# Minibinder design against a Paenibacillus LXG domain-containing protein

The target is an LXG domain-containing protein from Paenibacillus.

Target sequence: MFGLSRANNDVKSLEAAQELLSALETLKGRLNTAFKDRVIDTGYYQSVRADTHSIEQTLRTFALHHERSYNRSVGFVERMQQQQPKGMLSK

Starting binder sequence: NKDYSPKEWAKEIKEEKKFAIKAKELSKEKLKKYEESLKRAKKNLKNPKNAKDLKKEIKVVIKLYKKVIKLIKEYLKQ

All structures and binding effects described here are computed, and none is measured.

## Step 1: p.Lys33Thr

The p.Lys33Thr change spares predicted affinity for the target. Lys33, in the binder's first helix, hydrogen-bonds to target Ser54, whereas the shorter threonine makes no lasting contact, so that bond appears dispensable. Only improvements are carried forward, and the starting design remains the current lead.

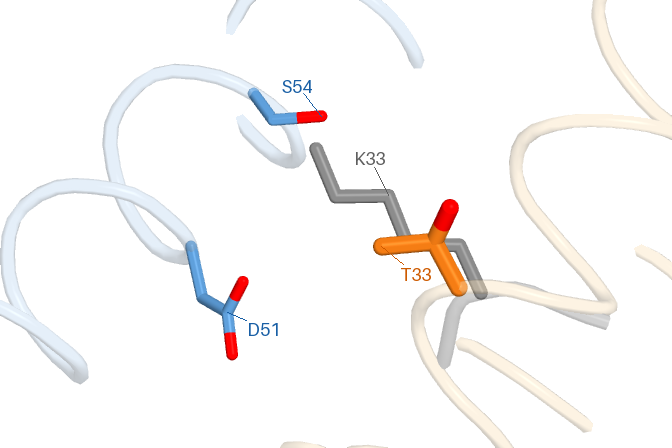
Binder change p.Lys33Thr with target Asp51 and Ser54, showing the old side chain in gray, the new one in orange and target residues in blue. Each close-up shows one of several predicted models, with close polar atoms joined by dashes; the text follows the consensus of the predictions, so the two can differ.

## Step 2: p.Glu57Gln + p.Tyr65Trp + p.Tyr75Leu

Relative to the current lead, p.Glu57Gln + p.Tyr65Trp + p.Tyr75Leu greatly weakens the modelled association. In the lead's second helix, Glu57 forms a salt bridge with target Arg30, Tyr65 hydrogen-bonds to target Asp51, and Tyr75 rests against target Phe62 and His66. The variant cannot be placed reliably on the target, so its contacts are unknown. Losing the charge pair or crowding the Asp51 site could each contribute.

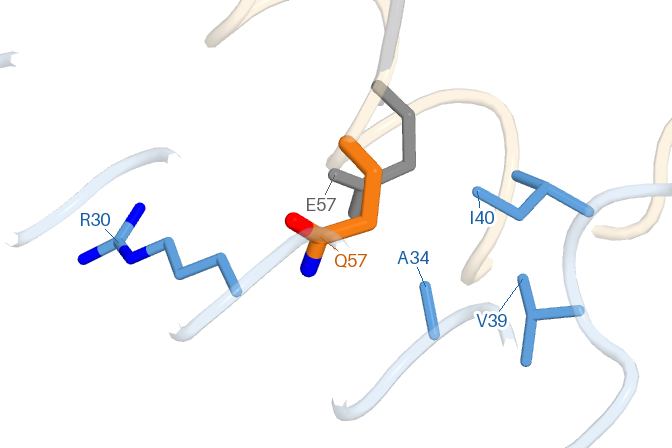
Binder change p.Glu57Gln with target Arg30, Ala34, Val39 and Ile40.

## Step 3: p.Tyr4Gly + p.Leu54Ile + p.Tyr65Phe

Predicted binding after p.Tyr4Gly + p.Leu54Ile + p.Tyr65Phe is far worse than that of the current lead. Binder Phe65 still meets target Asp51 and Ile55 but lacks the hydroxyl that bonds to Asp51. Gly4, in the binder's opening loop, gives up target Phe76 and Met80, while binder Ile54 keeps target Ile40 and adds Val39. The binder also shifts. The missing hydroxyl is a plausible cause, though it is not tested alone.

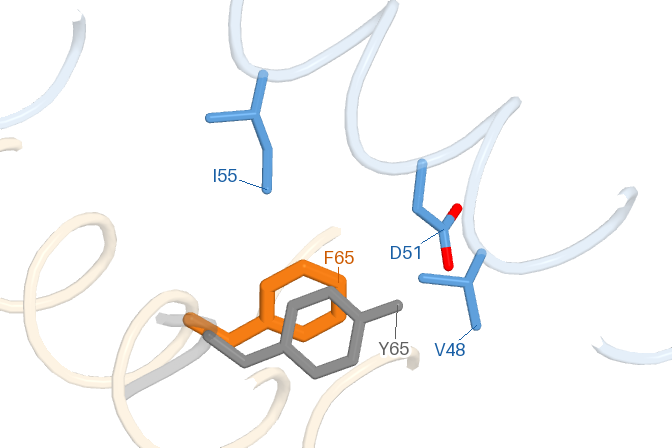
Binder change p.Tyr65Phe with target Val48, Asp51 and Ile55.

## Step 4: p.Ile13Met + p.Glu16Gln + p.Lys67Gln

With p.Ile13Met + p.Glu16Gln + p.Lys67Gln, computed binding goes down. Neutralizing binder Glu16 trades a salt bridge with target Arg6 and a hydrogen bond to Ser73 for a bond to target His65. Binder Met13 newly reaches target Arg72, and Gln67 retains the lysine's contact with target Leu20. The salt bridge from binder Glu12 to target Arg79 also disappears, so poorer charge pairing may explain the decline.

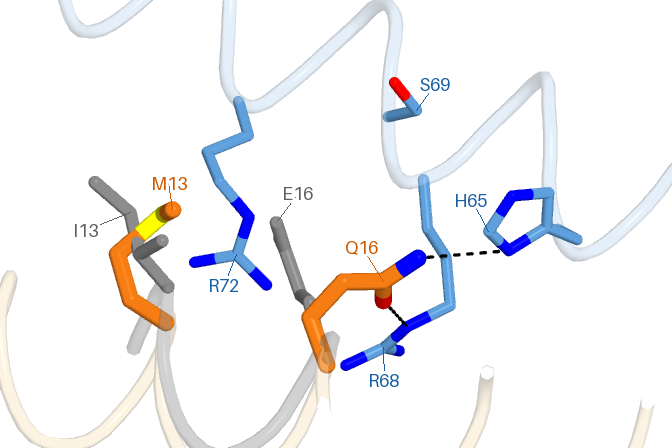
Binder changes p.Glu16Gln + p.Ile13Met with target His65, Arg68, Ser69 and Arg72, the old binder overlaid on the new pose.

## Step 5: p.Leu64Phe

Predicted binding by the p.Leu64Phe variant surpasses that of the current lead. Leu64, in the binder's second helix, contacts target Leu27. Phenylalanine keeps that contact and extends to target Ala23, Leu24 and Ile55, suggesting that the ring fills a hydrophobic hollow that leucine only partly occupies. This variant becomes the current lead.

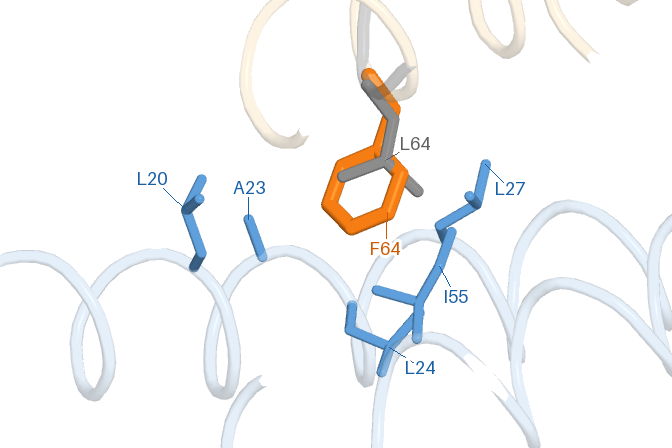
Binder change p.Leu64Phe with target Leu20, Ala23, Leu24, Leu27 and Ile55.

## Step 6: p.Leu26Tyr + p.Leu71Phe + p.Tyr75Gln

The p.Leu26Tyr + p.Leu71Phe + p.Tyr75Gln combination boosts predicted affinity. Binder Leu26 has no stable target partner, but tyrosine lies against target Gln57 and Thr58 and hydrogen-bonds to the former. Binder Phe71 keeps leucine's contacts with target Ala17, Leu20 and Phe62, adding Ala16 and Leu59. Binder Gln75 stays against target Phe62 and replaces tyrosine's hydrogen bond to target His65 with bonds to Ser13 and His66.

Fuller nonpolar packing and new polar bonds may both help, but their shares cannot be separated. All three changes enter the current lead.

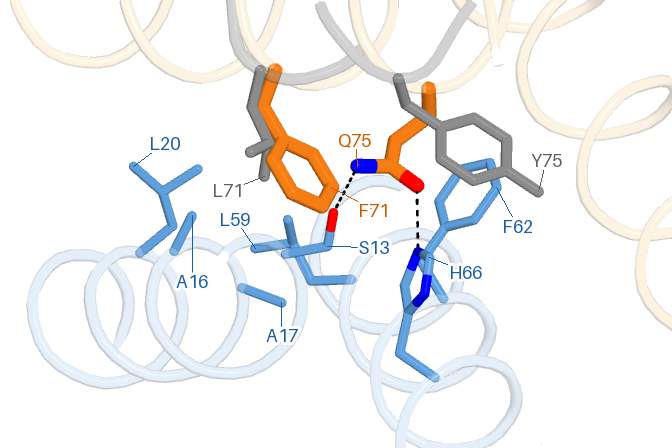
Binder changes p.Leu71Phe + p.Tyr75Gln with target Ser13, Ala16, Ala17, Leu20, Leu59, Phe62 and His66.

## Step 7: p.Ala23Leu

Relative to the current lead, p.Ala23Leu leaves the modelled association essentially unaltered. Binder Ala23 touches target Phe62, and leucine additionally reaches target His65. Binder Glu16 meanwhile loses its hold on that histidine, so one contact may simply replace another. The change is not kept.

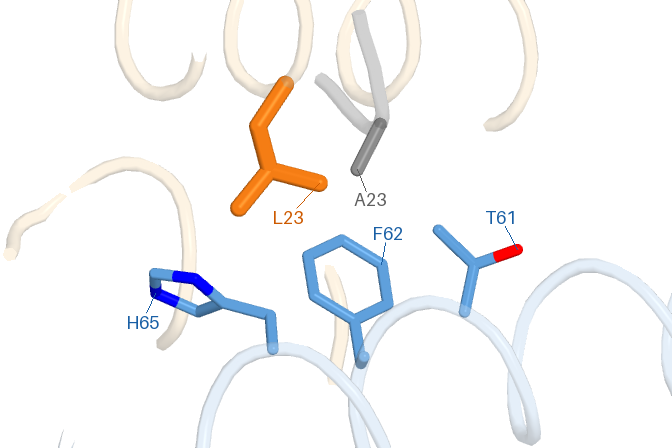
Binder change p.Ala23Leu with target Thr61, Phe62 and His65.

## Step 8: p.Phe19Met + p.Ala23Gln + p.Ser27Gln

Expected binding after p.Phe19Met + p.Ala23Gln + p.Ser27Gln is on par with that of the current lead. Binder Phe19 covers target Thr61, Leu64 and His65, whereas methionine only grazes target Arg68 and Arg72. Binder Gln23 meets target His65 instead of Phe62, and binder Gln27 keeps serine's contact with Phe62. This stretch of the first helix seems tolerant, although gains could be masking losses.

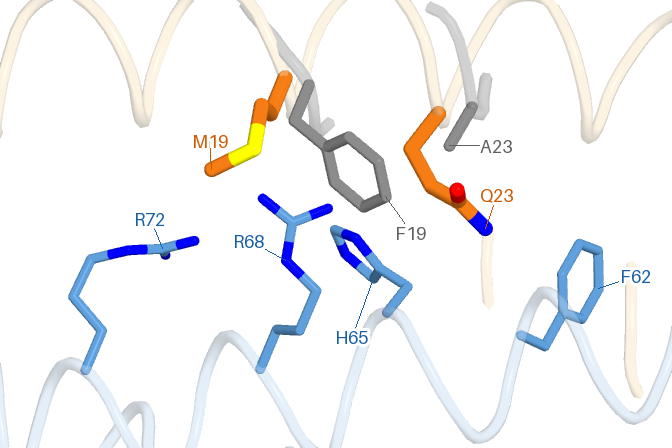
Binder changes p.Phe19Met + p.Ala23Gln with target Phe62, His65, Arg68 and Arg72, the old binder overlaid on the new pose.

## Step 9: p.Glu12Leu

With p.Glu12Leu, computed binding stays put. In the current lead, Glu12 forms a salt bridge with target Arg72. Leucine instead lies against that arginine and makes a backbone hydrogen bond to it, which may compensate for the lost charge pair.

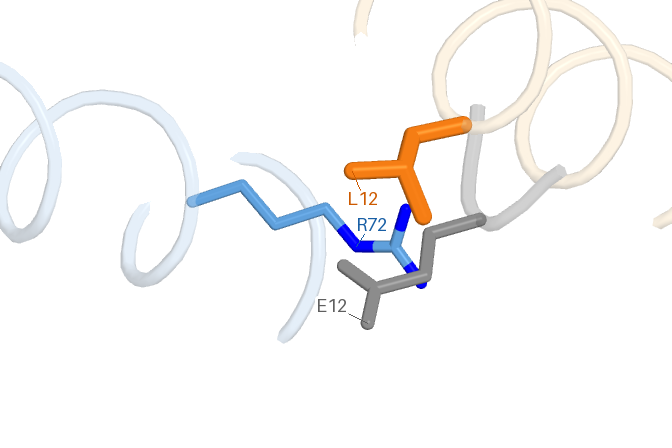
Binder change p.Glu12Leu with target Arg72.

## Step 10: p.Ile72Leu

Predicted binding by the p.Ile72Leu variant resembles that of the current lead. This second-helix side chain moves from target Thr58 to Phe62. Size and hydrophobicity are conserved, which probably makes the exchange an even one.

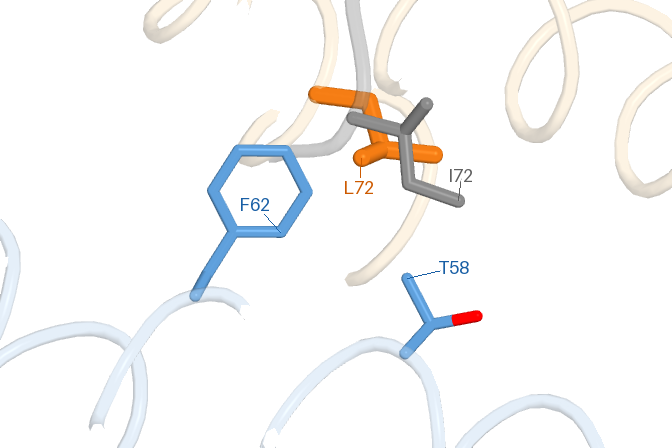
Binder change p.Ile72Leu with target Thr58 and Phe62.

## Step 11: p.Tyr4Phe + p.Gln75Lys + p.Gln78Phe

The p.Tyr4Phe + p.Gln75Lys + p.Gln78Phe combination compromises predicted affinity. The binder's terminal Gln78 hydrogen-bonds to target Asn9 and Ser13, while phenylalanine finds no lasting partner. Binder Lys75 keeps the bond to target Ser13 but loses the one to His66. Binder Phe4 retains target Arg79 and adds Gln83, so the lost glutamine bonds seem the likelier cause. The lead is unchanged.

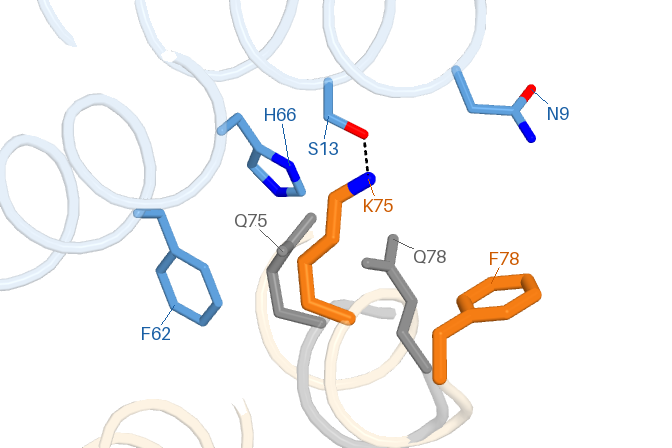
Binder changes p.Gln75Lys + p.Gln78Phe with target Asn9, Ser13, Phe62 and His66.

## Step 12: p.Asn1Ser

Relative to the current lead, p.Asn1Ser does not appreciably alter the modelled association. Neither side chain engages the target from the binder's first position, which fits the result.

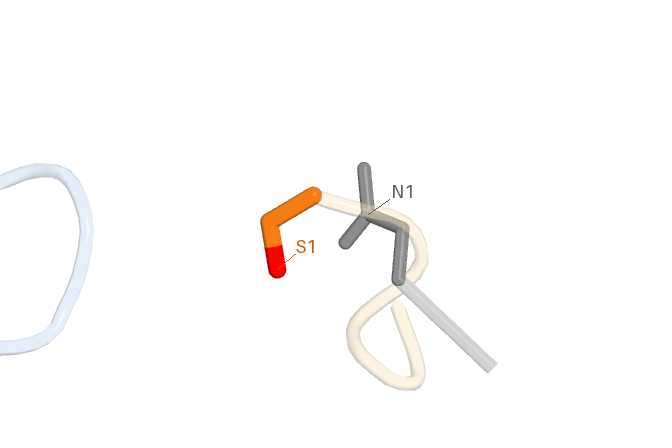
Binder change p.Asn1Ser, the old binder overlaid on the new pose, with no target residue near enough to draw.

## Step 13: p.Glu16Ala + p.Glu57Arg + p.Phe64Leu

Predicted binding after p.Glu16Ala + p.Glu57Arg + p.Phe64Leu is far worse than that of the current lead. Binder Ala16 cannot maintain the hydrogen bond to target His65 or the salt bridge with Arg72. Binder Arg57 loses target Arg30 and Ile40, keeping only Ala34, and its positive charge may repel Arg30. Binder Leu64 lets go of target Ala23 and Ile55. Step 5 suggests that this reversion is costly, but the glutamates' share is unresolved.

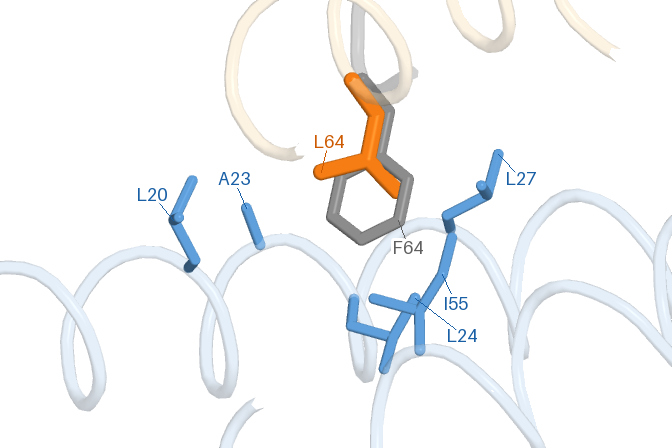
Binder change p.Phe64Leu with target Leu20, Ala23, Leu24, Leu27 and Ile55.

## Step 14: p.Lys42Glu

With p.Lys42Glu, computed binding holds level. Position 42, in the binder's first helix, has no persistent target contact with either side chain, which is probably why reversing its charge matters little.

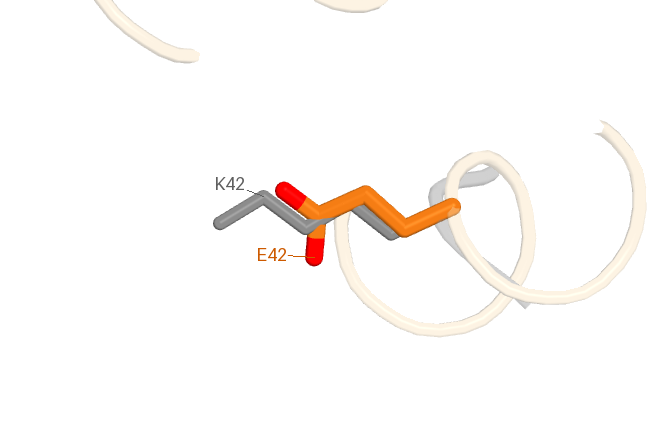
Binder change p.Lys42Glu, with no target residue near enough to draw.

## Step 15: p.Tyr4Pro

Expected binding by the p.Tyr4Pro variant resembles that of the current lead. Binder Tyr4 leans on target Arg79, which proline only brushes, and binder Glu16 loses its salt bridge with target Arg72. Neither interaction appears essential in this lead.

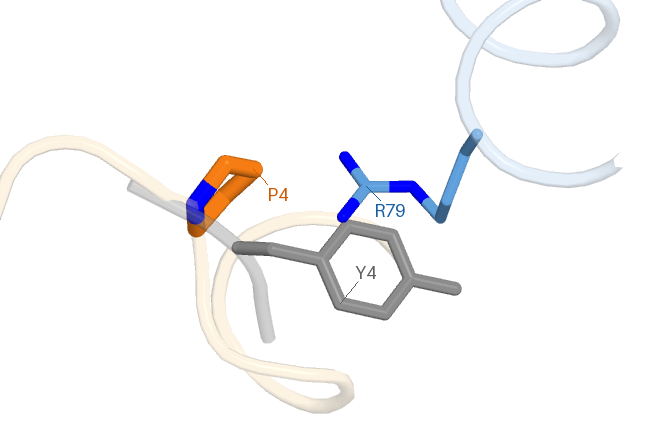
Binder change p.Tyr4Pro with target Arg79, the old binder overlaid on the new pose.

## Step 16: p.Ala23Ile

The p.Ala23Ile change spares predicted affinity. Like leucine in step 7, isoleucine keeps target Phe62 and gains His65, while binder Glu16 releases that histidine. Extra bulk here again seems to rearrange contacts without a net benefit.

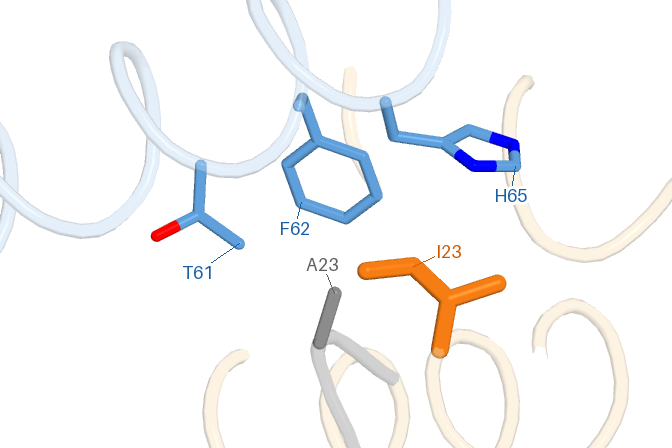
Binder change p.Ala23Ile with target Thr61, Phe62 and His65.

## Step 17: p.Lys56Glu

Relative to the current lead, p.Lys56Glu leaves the modelled association about the same. Binder Lys56 sits near the likewise positive target Arg30. Glutamate removes that possible repulsion but makes only glancing contact, so the position may be too peripheral for its charge to matter.

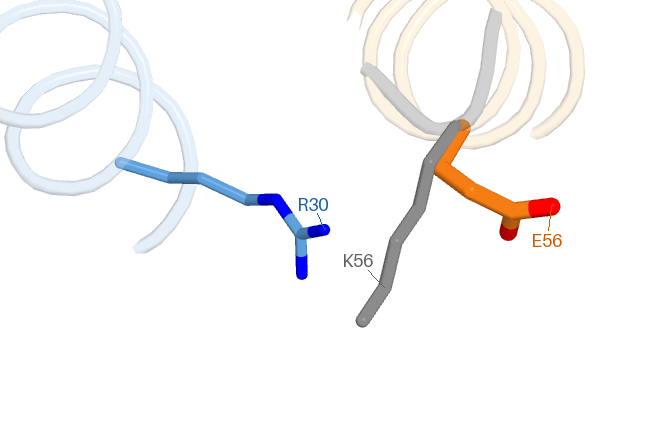
Binder change p.Lys56Glu with target Arg30.

## Step 18: p.Ala20Gln + p.Lys30Asn + p.Phe64Lys

Predicted binding by the p.Ala20Gln + p.Lys30Asn + p.Phe64Lys variant trails that of the current lead. The binder sits differently: its residue 20 moves from target His65 to Arg6, and its residue 30 from target Ser54 to Thr58. Binder Lys64 leaves the ring's nonpolar site, touching target Leu20 and forming a salt bridge with Glu19. Vacating that site probably contributes, although the change is not isolated.

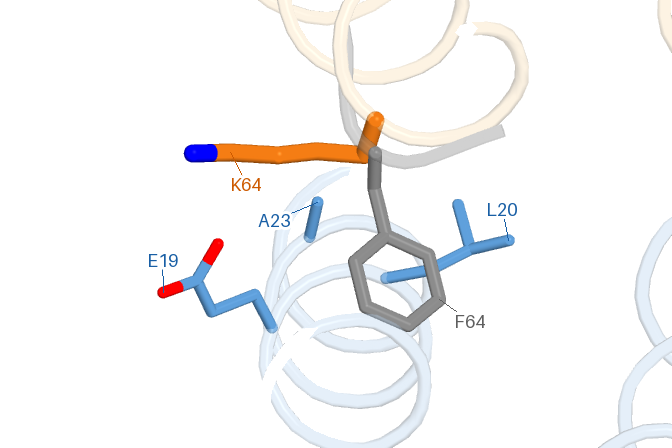
Binder change p.Phe64Lys with target Glu19, Leu20 and Ala23, the old binder overlaid on the new pose.

## Final design

The best design is the lead from step 6, carrying p.Leu26Tyr + p.Leu64Phe + p.Leu71Phe + p.Tyr75Gln. It is predicted to bind far better than the starting design, and its interface is modelled with confidence.

Final binder sequence: NKDYSPKEWAKEIKEEKKFAIKAKEYSKEKLKKYEESLKRAKKNLKNPKNAKDLKKEIKVVIKFYKKVIKFIKEQLKQ

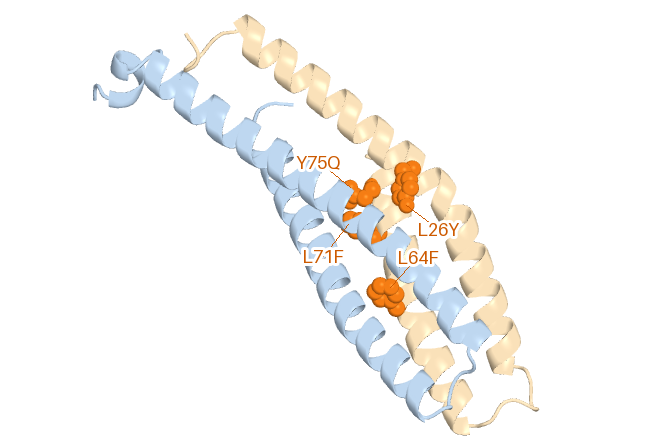
The whole final complex, with the target in pale blue, the binder in pale orange and side chains that differ from the start as orange spheres.

## What this target wants from a binder

The predictions favor aromatic bulk on the binder's second helix. The clearest case is Phe64, set against target Ala23, Leu24, Leu27 and Ile55. Binder Phe71 extends the nonpolar surface toward target Leu20, Leu59 and Phe62, though its support is shared with binder Tyr26 and Gln75.

Around that core, the predictions favor matched polar groups: an acid at binder position 57 for target Arg30, tyrosines at 65 and 26 for target Asp51 and Gln57, and glutamines at 75 and 78 for target Asn9, Ser13 and His66. Binder Glu16 may also be worth keeping, although its partners vary. These preferences are all inferred from combined changes.

The changes tried at binder positions 1, 12, 19, 23, 27, 33, 42, 56 and 72 have little predicted effect, as does proline at 4. The predictions argue against a smaller or charged side chain at 64 and, less directly, against removing the acid at 57, the hydroxyl at 65 or the amides at 75 and 78.